# A nanobody against Kocuria holo-[acyl-carrier-protein] synthase

The target, holo-[acyl-carrier-protein] synthase from Kocuria: MTVREPQAELVRVGVDLVETEKLARLAERFPDRLLDLFTAAELAYALRGGRRKGERLAARFAAKEAAFKALGTGMSRGVGWTEIGIERELSGRPRLELTGRAAATAARLGLTGADVSLSHTRDYAIAHVVLYAAASERGTTAAPAPPCGPSRWGAPVPDAPAATTTS

The starting nanobody, numbered sequentially along its chain: QVQLVESGGGLVQAGGSLRLSCAASGSISRIVAMGWYRQAPGKQREVVATSIEGFDDLYADSVKGRFTISRDNDKNTVDLQMNNLKPEDTADYYCRAAIITRGGRSNTYWGQGTQVTVSS

This is the structural model for those sequences.
């Protein structure tokens, strides 16, 4: 295979590393906050992990943070935590899904695809998010409409916590 | 699709009791969490009580010992027993639920609310 010089106008990357104990303590001390951060499917998956739910929550949290970094935005631009979801394919592979304002932001940036990879140890979870626009022939100034998540998820979460940028 | 419907609100004298009920209906596979929030005029919406699978029930400090949340997974309901009501408990009360539908989609849903007024 011959690799040509890429003509992709947008390749955006985000990475985040999260202590599993941080999410385990959040779940113990402030479990109602989990409803602000995670979709029902993410919570159900994490809870099936039993004693390891902290690892599962940390991986999803890291993925959301990595996605915020790749989009170049955060809660300050109105993108909510549950608008970035980690779905599982039948194979168990993680898949990034953007909805709402996250999807609209990706569209405005001309992004057409996303990928995610997750890994963890006992103590840390890491997520790596890549957002991209497929390379097009010369002369194209606008990317195709971005991939959107499912057509409609339920009503927005009006009480989503204000974005807090932590470094 | 999925709906949350609250009932049981109304006018009650201080020191009295009310029981709120919230029923979830629709294409539901699993309800991961249900809870109650309230919003008094001019104030921010706040959590009152929350029931999440795998966790002890949570209560706001202002209602501990007076309110009890209970969940019936067979009926897809969450109730809030409110005892020793005070005028400051006056608010619109909203049900919230985190639900996975039979299509595998997951969402958080809110009810339309029920008014509770506690007169002195």
């Amino acid at each position: 295979m011959t690799v040509r010089e890429p003509q992709a106008e947008l390749v955006r990357v985000g990475v985040d590393l999260v202590e599993t104990e941080k999410l385990a303590r959040l779940a113990e001390r402030f479990p109602d906050r989990l409803l602000d951060l995670f979709t029902a499917a993410e919570l159900a998956y994490a809870l099936r992990g039993g004693r390891r739910k902290g690892e599962r929550l940390a991986a999803r949290f890291a993925a959301k943070e990595a996605a915020f970094k790749a989009l170049g935005t955060g809660m300050s631009r109105g993108v909510g935590w549950t608008e970035i979801g980690i779905e599982r394919e039948l194979s168990g592979r993680p898949r990034l899904e953007l909805t709402g304002r996250a999807a609209a932001t990706a569209a405005r940036l001309g992004l057409t695809g996303a990928d995610v990879s997750l890994s963890h140890t006992r103590d840390y979870a890491i997520a790596h998010v890549v957002l991209y626009a497929a390379a097009s022939e010369r002369g194209t100034t606008a990317a195709p409409a971005p991939p959107c998540g499912p057509s409609r998820w339920g009503a927005p979460v009006p009480d989503a916590p204000a974005a807090t940028t932590t470094s | 699709q999925v709906q949350l419907v609250e009932s049981g609100g109304g006018l009650v004298q201080a020191g009295g009791s009310l029981r709120l009920s919230c029923a979830a209906s629709g294409s539901i596979s699993r309800i991961v969490a249900m809870g109650w929030y309230r919003q008094a005029p001019g104030k921010q919406r706040e959590v009152v009580a929350t029931s999440i699978e795998g966790f002890d029930d949570l209560y706001a400090d202002s209602v501990k010992g007076r309110f009890t949340i209970s969940r019936d997974n067979d009926k897809n309901t969450v109730d809030l027993q409110m005892n020793n009501l005070k005028p400051e408990d006056t608010a619109d009360y909203y049900c919230r639920a985190a639900i996975i539908t039979r299509g595998g989609r997951s969402n958080t849903y809110w009810g339309q609310g029920t008014q509770v007024t506690v007169s002195s």

All structures and binding outcomes here were predicted from modelled complexes, not measured.

## Around target L35 and the CDR contacts

The predicted outcome of the first variant, R30F/R96I, was a large loss of binding. The binder's R30, in CDR1, had sat near the like-charged target R48. Its R96, in CDR3, had packed against target L35, hydrogen-bonded to that residue's backbone and formed a salt bridge with target D36. The variant could not be placed reliably on the target. Isoleucine can make neither polar interaction, a plausible cause, although the two swaps were not separated.

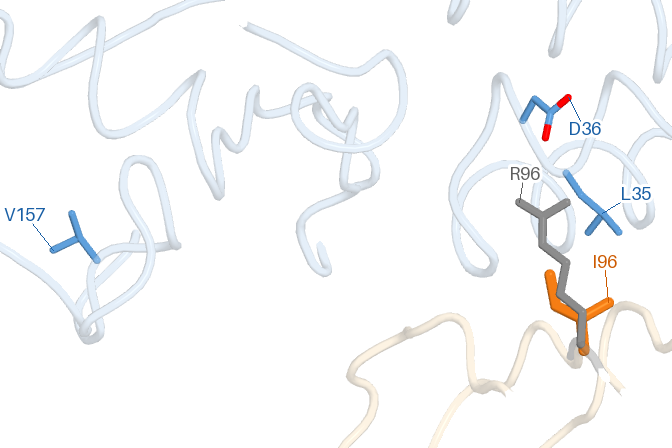
R96I beside target L35 and D36, with the old side chain gray, the new one orange and target residues blue. The close-ups each come from a single predicted structure, whose polar contacts are dashed; the description keeps to bonds found in a majority of the models.

F55E/I100V, applied to the starting design, yielded a looser predicted binder. In CDR2, F55 had rested against target A27, L34, L47 and K53, whereas glutamate offered only a salt bridge to K53. In CDR3, the shorter V100 kept target A40 but lost A41, and the pose moved. The new charge pair probably could not repay the lost nonpolar packing.

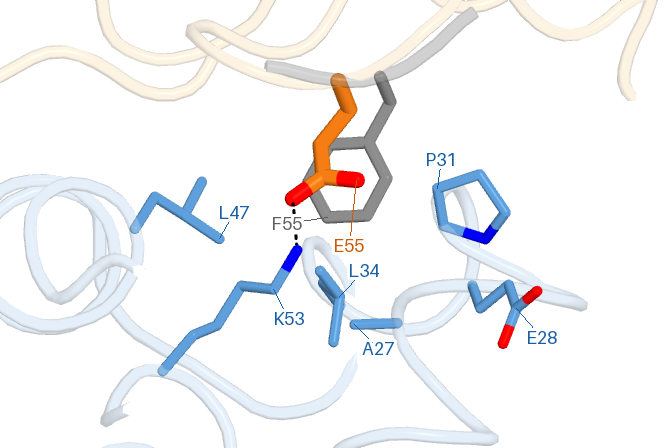
F55E among target A27, L34, L47 and K53.

The outcome of I99T was a loss of predicted binding. This CDR3 position only grazed target A40, before and after. Yet the binder shifted, gaining a salt bridge from its R105 to target E97 while losing packing at target P31, A41 and L43. Perhaps a nonpolar residue here helped hold the loop in shape.

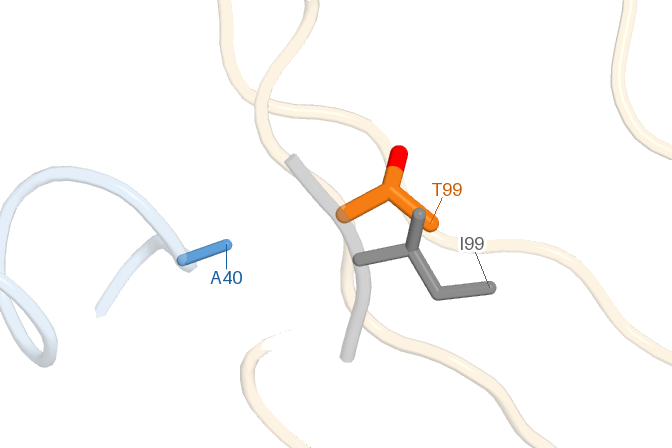
I99T next to target A40.

Introducing V32N lowered predicted binding sharply. The CDR1 valine had packed against target A40 and L43, while asparagine merely brushed those residues and A44. Their side chains offer an amide no hydrogen-bond partner, which likely made this a poor place for one.

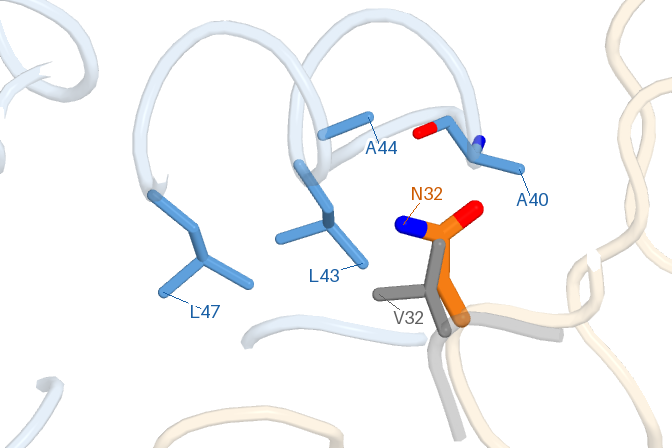
V32N facing target A40, L43 and A44.

## The surface around target P31

Predicted affinity after R30E/L58F stood above that of the starting design, and this variant became the incumbent, the base for further swaps. Binder E30 made only light contact with target A44, but it removed the positive charge beside target R48. In CDR2, F58 kept the leucine's contact with target P31 and extended it to D32. Relief of repulsion, broader packing or both could have helped.

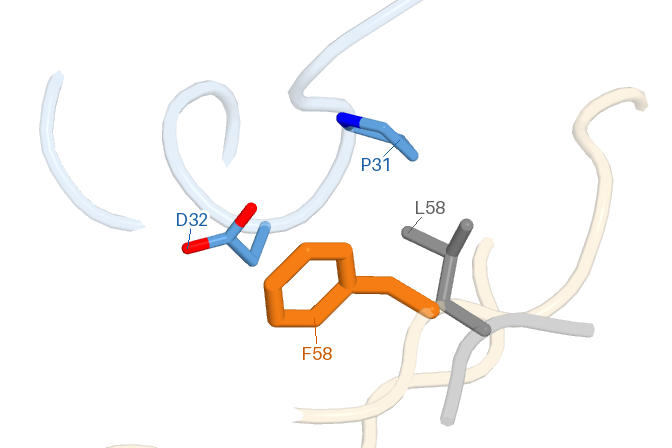
L58F against target P31 and D32.

With A33L/F58Y, the binder appeared in the model to bind much less tightly. Leucine at CDR1 position 33 still packed against target L35, while Y58 kept target P31 but lost D32. Binder I52 and F55 also came away from target L34. The leucine may have crowded a tight space, but the tyrosine's hydroxyl could not be ruled out.

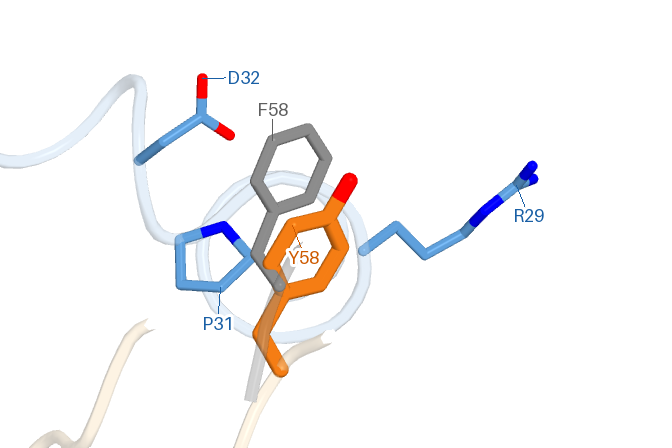
F58Y near target R29, P31 and D32.

The predicted outcome of D56P/I99V was an improvement, and both swaps were carried forward. In CDR2, D56 had skimmed target P31, and proline skimmed A27 and E28 as well. V99 stayed at the fringe of target A40, while binder F55 gained packing against target L57. These small changes explained little. Proline may have stiffened the loop, and valine, unlike the earlier threonine, kept position 99 nonpolar.

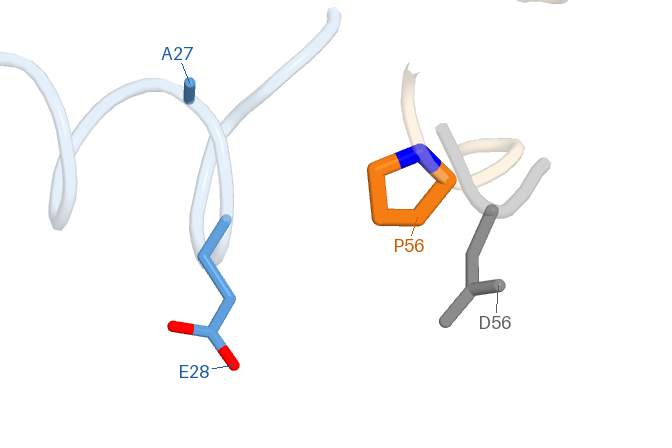
D56P beside target A27 and E28.

## Target L35 and D36

A33P, applied to the incumbent, yielded a far looser predicted binder. Proline kept the alanine's contact with target L35 and added L43. Around it, binder V32 traded target A40 for A44, and binder I52 and E53 lost target L35 and L47, respectively. Proline restricts the backbone and lacks an amide hydrogen, so it may have disturbed its neighbours. Both replacements tried at 33 were larger than alanine, suggesting little room there.

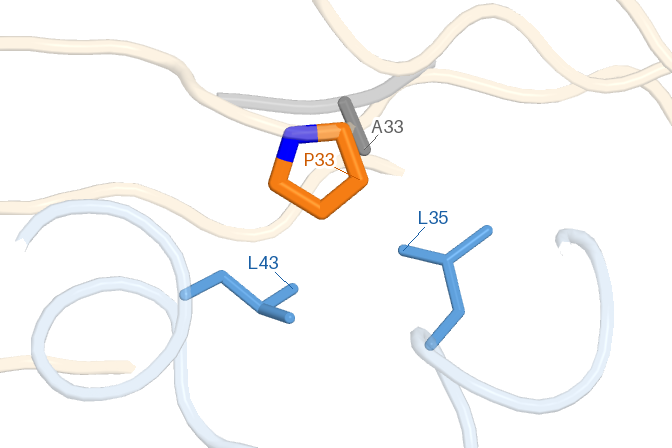
A33P against target L35 and L43.

The outcome of R96N/R105S was a large loss of predicted binding. Asparagine kept none of R96's interactions with target L35 and D36. Serine at CDR3 position 105 removed a like-charge approach to target R152, but also the packing against it, and binder E53 lost target L47. As in the first variant, losing R96 was the likelier cause, since asparagine is short and uncharged.

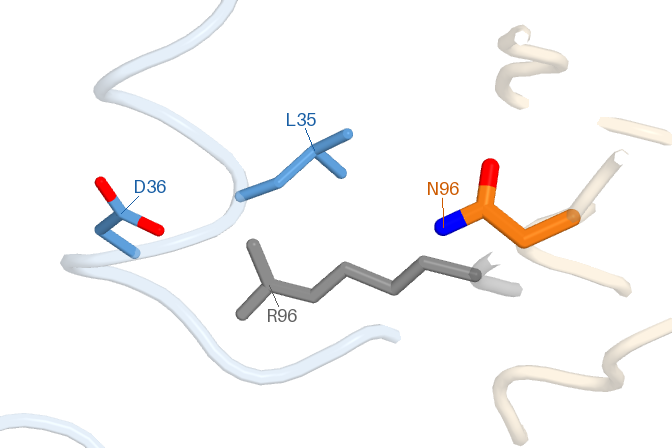
R96N near target L35 and D36.

## CDR2 beside target L47 and K53

Introducing G54L lowered predicted binding. The binder's glycine had made a backbone hydrogen bond to target K53, which gave way to a glancing leucine contact with target L47. Binder F55 gained target P31 but lost L57, and binder E53 lost target L47. Glycine may have allowed a turn that leucine could not easily adopt.

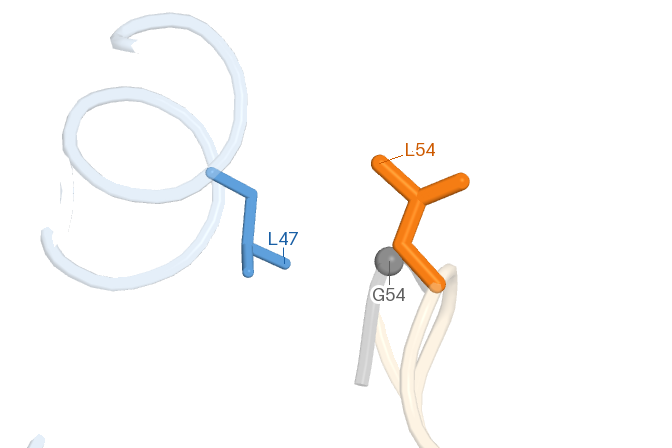
G54L next to target L47.

Predicted affinity after F55L/T108D stood above that of the incumbent, and both swaps were kept. Binder F55 had been packing against target A27, L34, K53 and L57, whereas leucine packed against L47 alone. Position 108, in CDR3, made no lasting target contact with either residue. Binder V32 gained target A44 and binder I52 moved from target L34 to P31, while the E53 contact with target L47 and the G54 hydrogen bond disappeared. The contacts did not explain the gain, though they showed that a favored design could do without that hydrogen bond.

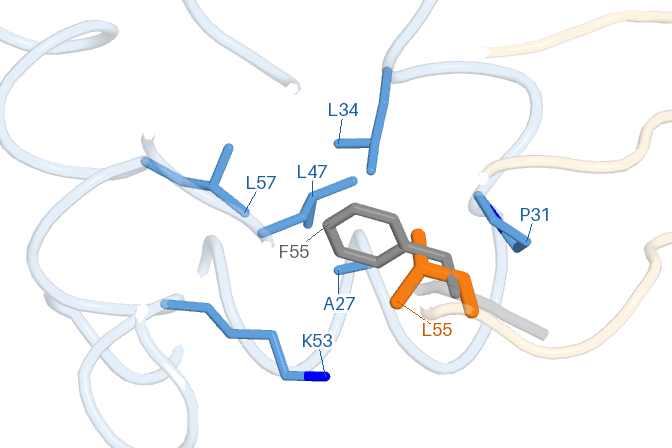
F55L among target A27, L34, L47, K53 and L57.

## The patch around target A40

With S106W, the binder appeared in the model to bind much less tightly. The CDR3 serine had packed against target A40 and hydrogen-bonded to the backbone of A41. Tryptophan spread across target T39, A41, G85 and E87 and hydrogen-bonded to E87, but the backbone bond was lost and the pose changed. Its bulk probably prevented the close approach that serine allowed.

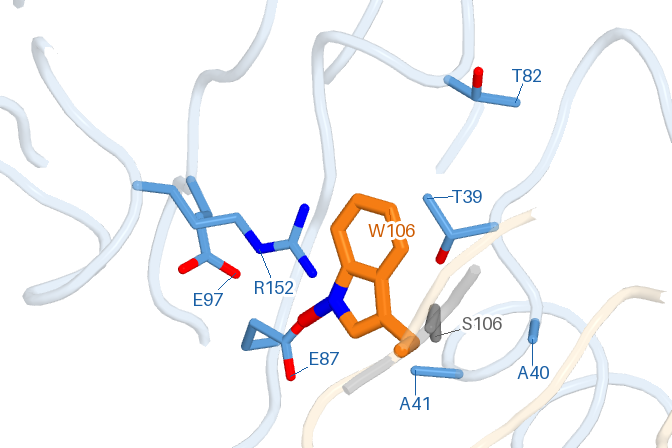
S106W near target T39, A40, A41 and E87.

The predicted outcome of V32I was essentially no change, so the incumbent kept its valine. Both side chains packed against target A40, L43 and A44, and a new salt bridge between binder E53 and target R48 brought no evident net benefit. Set beside V32N, this suggested that nonpolar character mattered more at 32 than an extra carbon.

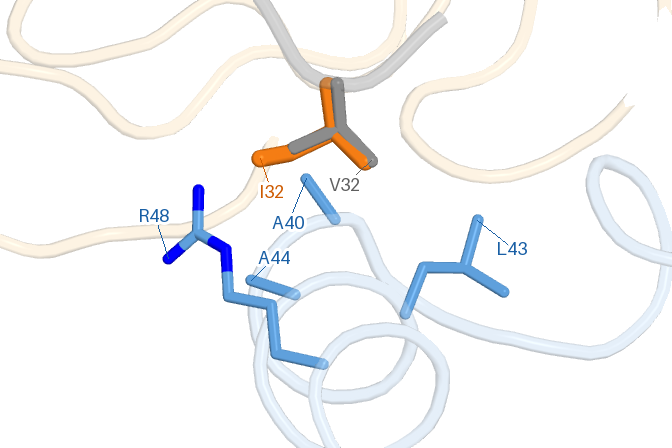
V32I facing target A40, L43 and A44.

R96Q/I100Y, applied to the incumbent, yielded a far looser predicted binder. No dependable arrangement of the complex emerged. Glutamine lacked the charge that had paired binder R96 with target D36, and tyrosine put a large ring where I100 had fitted against target A40 and A41. Either could have done harm, though every variant lacking R96 had now fared badly.

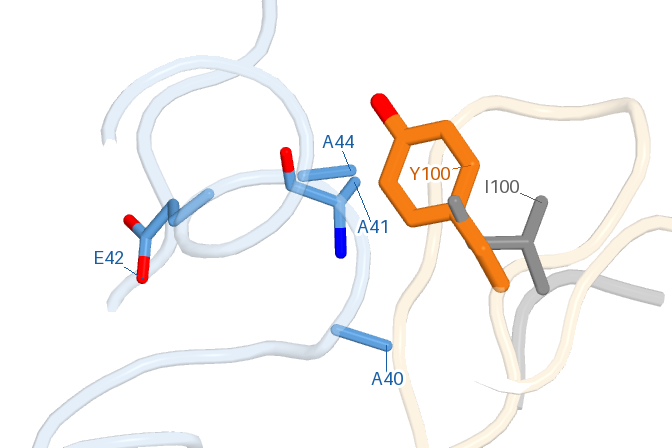
I100Y, with the variant laid onto the earlier design's pose, beside target A40, A41, E42 and A44.

## CDR2 from target P31 to R48

The outcome of L55F/F58T was a large loss of predicted binding. The restored F55 reached target A27, P31, L34 and K53 as well as L47, while T58 kept target P31 but lost D32. The pose shifted, adding packing at target L35 and A41 but bringing binder R105 near the like-charged target R95. Binder I52 left target P31, and a salt bridge that binder E30 had by then formed with target R48 broke. Since earlier incumbents had carried F55, losing the ring at 58 was the likelier cause, though neither swap was tested alone.

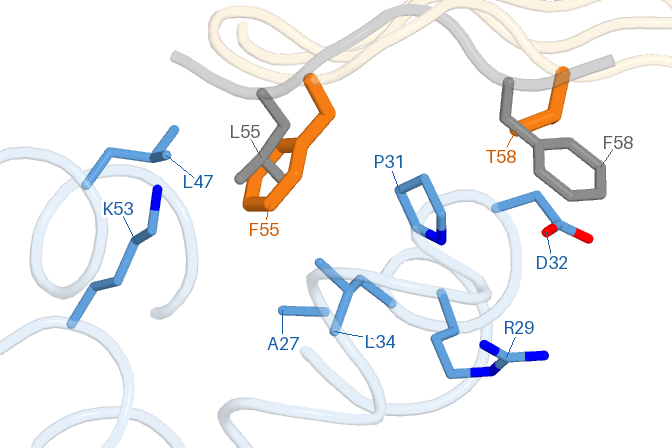
L55F/F58T near target A27, P31, D32, L34, L47 and K53.

Introducing E53I raised predicted binding, and the swap was kept. The CDR2 glutamate had only brushed target L47, whereas isoleucine packed against target A44 and R48. Arginine has a nonpolar stem beneath its charged tip, and covering that stem and the nearby alanine plausibly accounted for the gain.

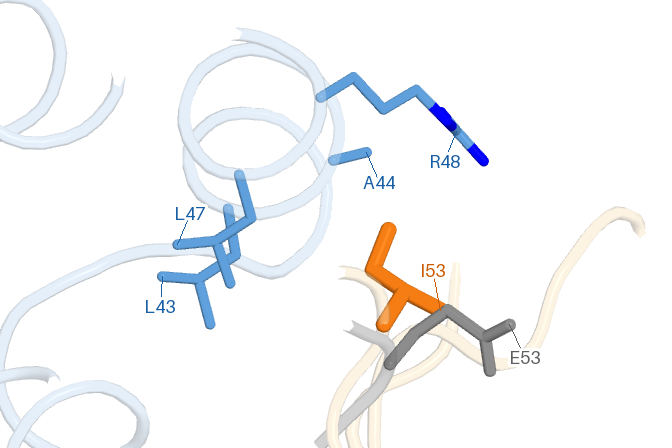
E53I beside target L43, A44, L47 and R48.

## The whole interface

That variant was the best overall, carrying R30E/E53I/F55L/D56P/L58F/I99V/T108D. Its interface was modelled with confidence, and it was predicted to bind far better than the starting design.

Its sequence: QVQLVESGGGLVQAGGSLRLSCAASGSISEIVAMGWYRQAPGKQREVVATSIIGLPDFYADSVKGRFTISRDNDKNTVDLQMNNLKPEDTADYYCRAAVITRGGRSNDYWGQGTQVTVSS

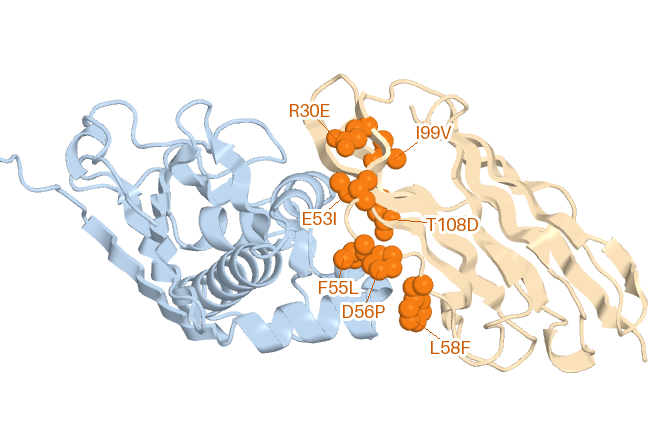
The final complex, with the target pale blue, the binder pale orange and side chains that differ from the start as orange spheres.

The predictions favored nonpolar packing on this largely helical site, with a few well-placed polar interactions. In CDR3, they favored arginine at 96 for target L35 and D36, isoleucine at 100 against target A40 and A41, and a small serine at 106 bonded to the backbone of target A41. In CDR1, they favored valine or isoleucine at 32 over target A40, L43 and A44, and alanine at 33 against target L35. Glutamate at 30 paired with target R48.

In CDR2, the favored design set I52 and F58 against target P31, I53 against target A44 and R48, and L55 against target L47, with T50 and framework V47 resting on target D32. P56, V99 and D108 came in paired swaps and made little direct contact, so their individual worth remained unknown.

The predictions argued against polar residues at binder positions 32 and 99, added bulk at 33, 54 and 106, and, less certainly because those swaps were paired, glutamate at 55 or replacing R96 or F58. New contacts were often a poor trade when they displaced the packing already in place.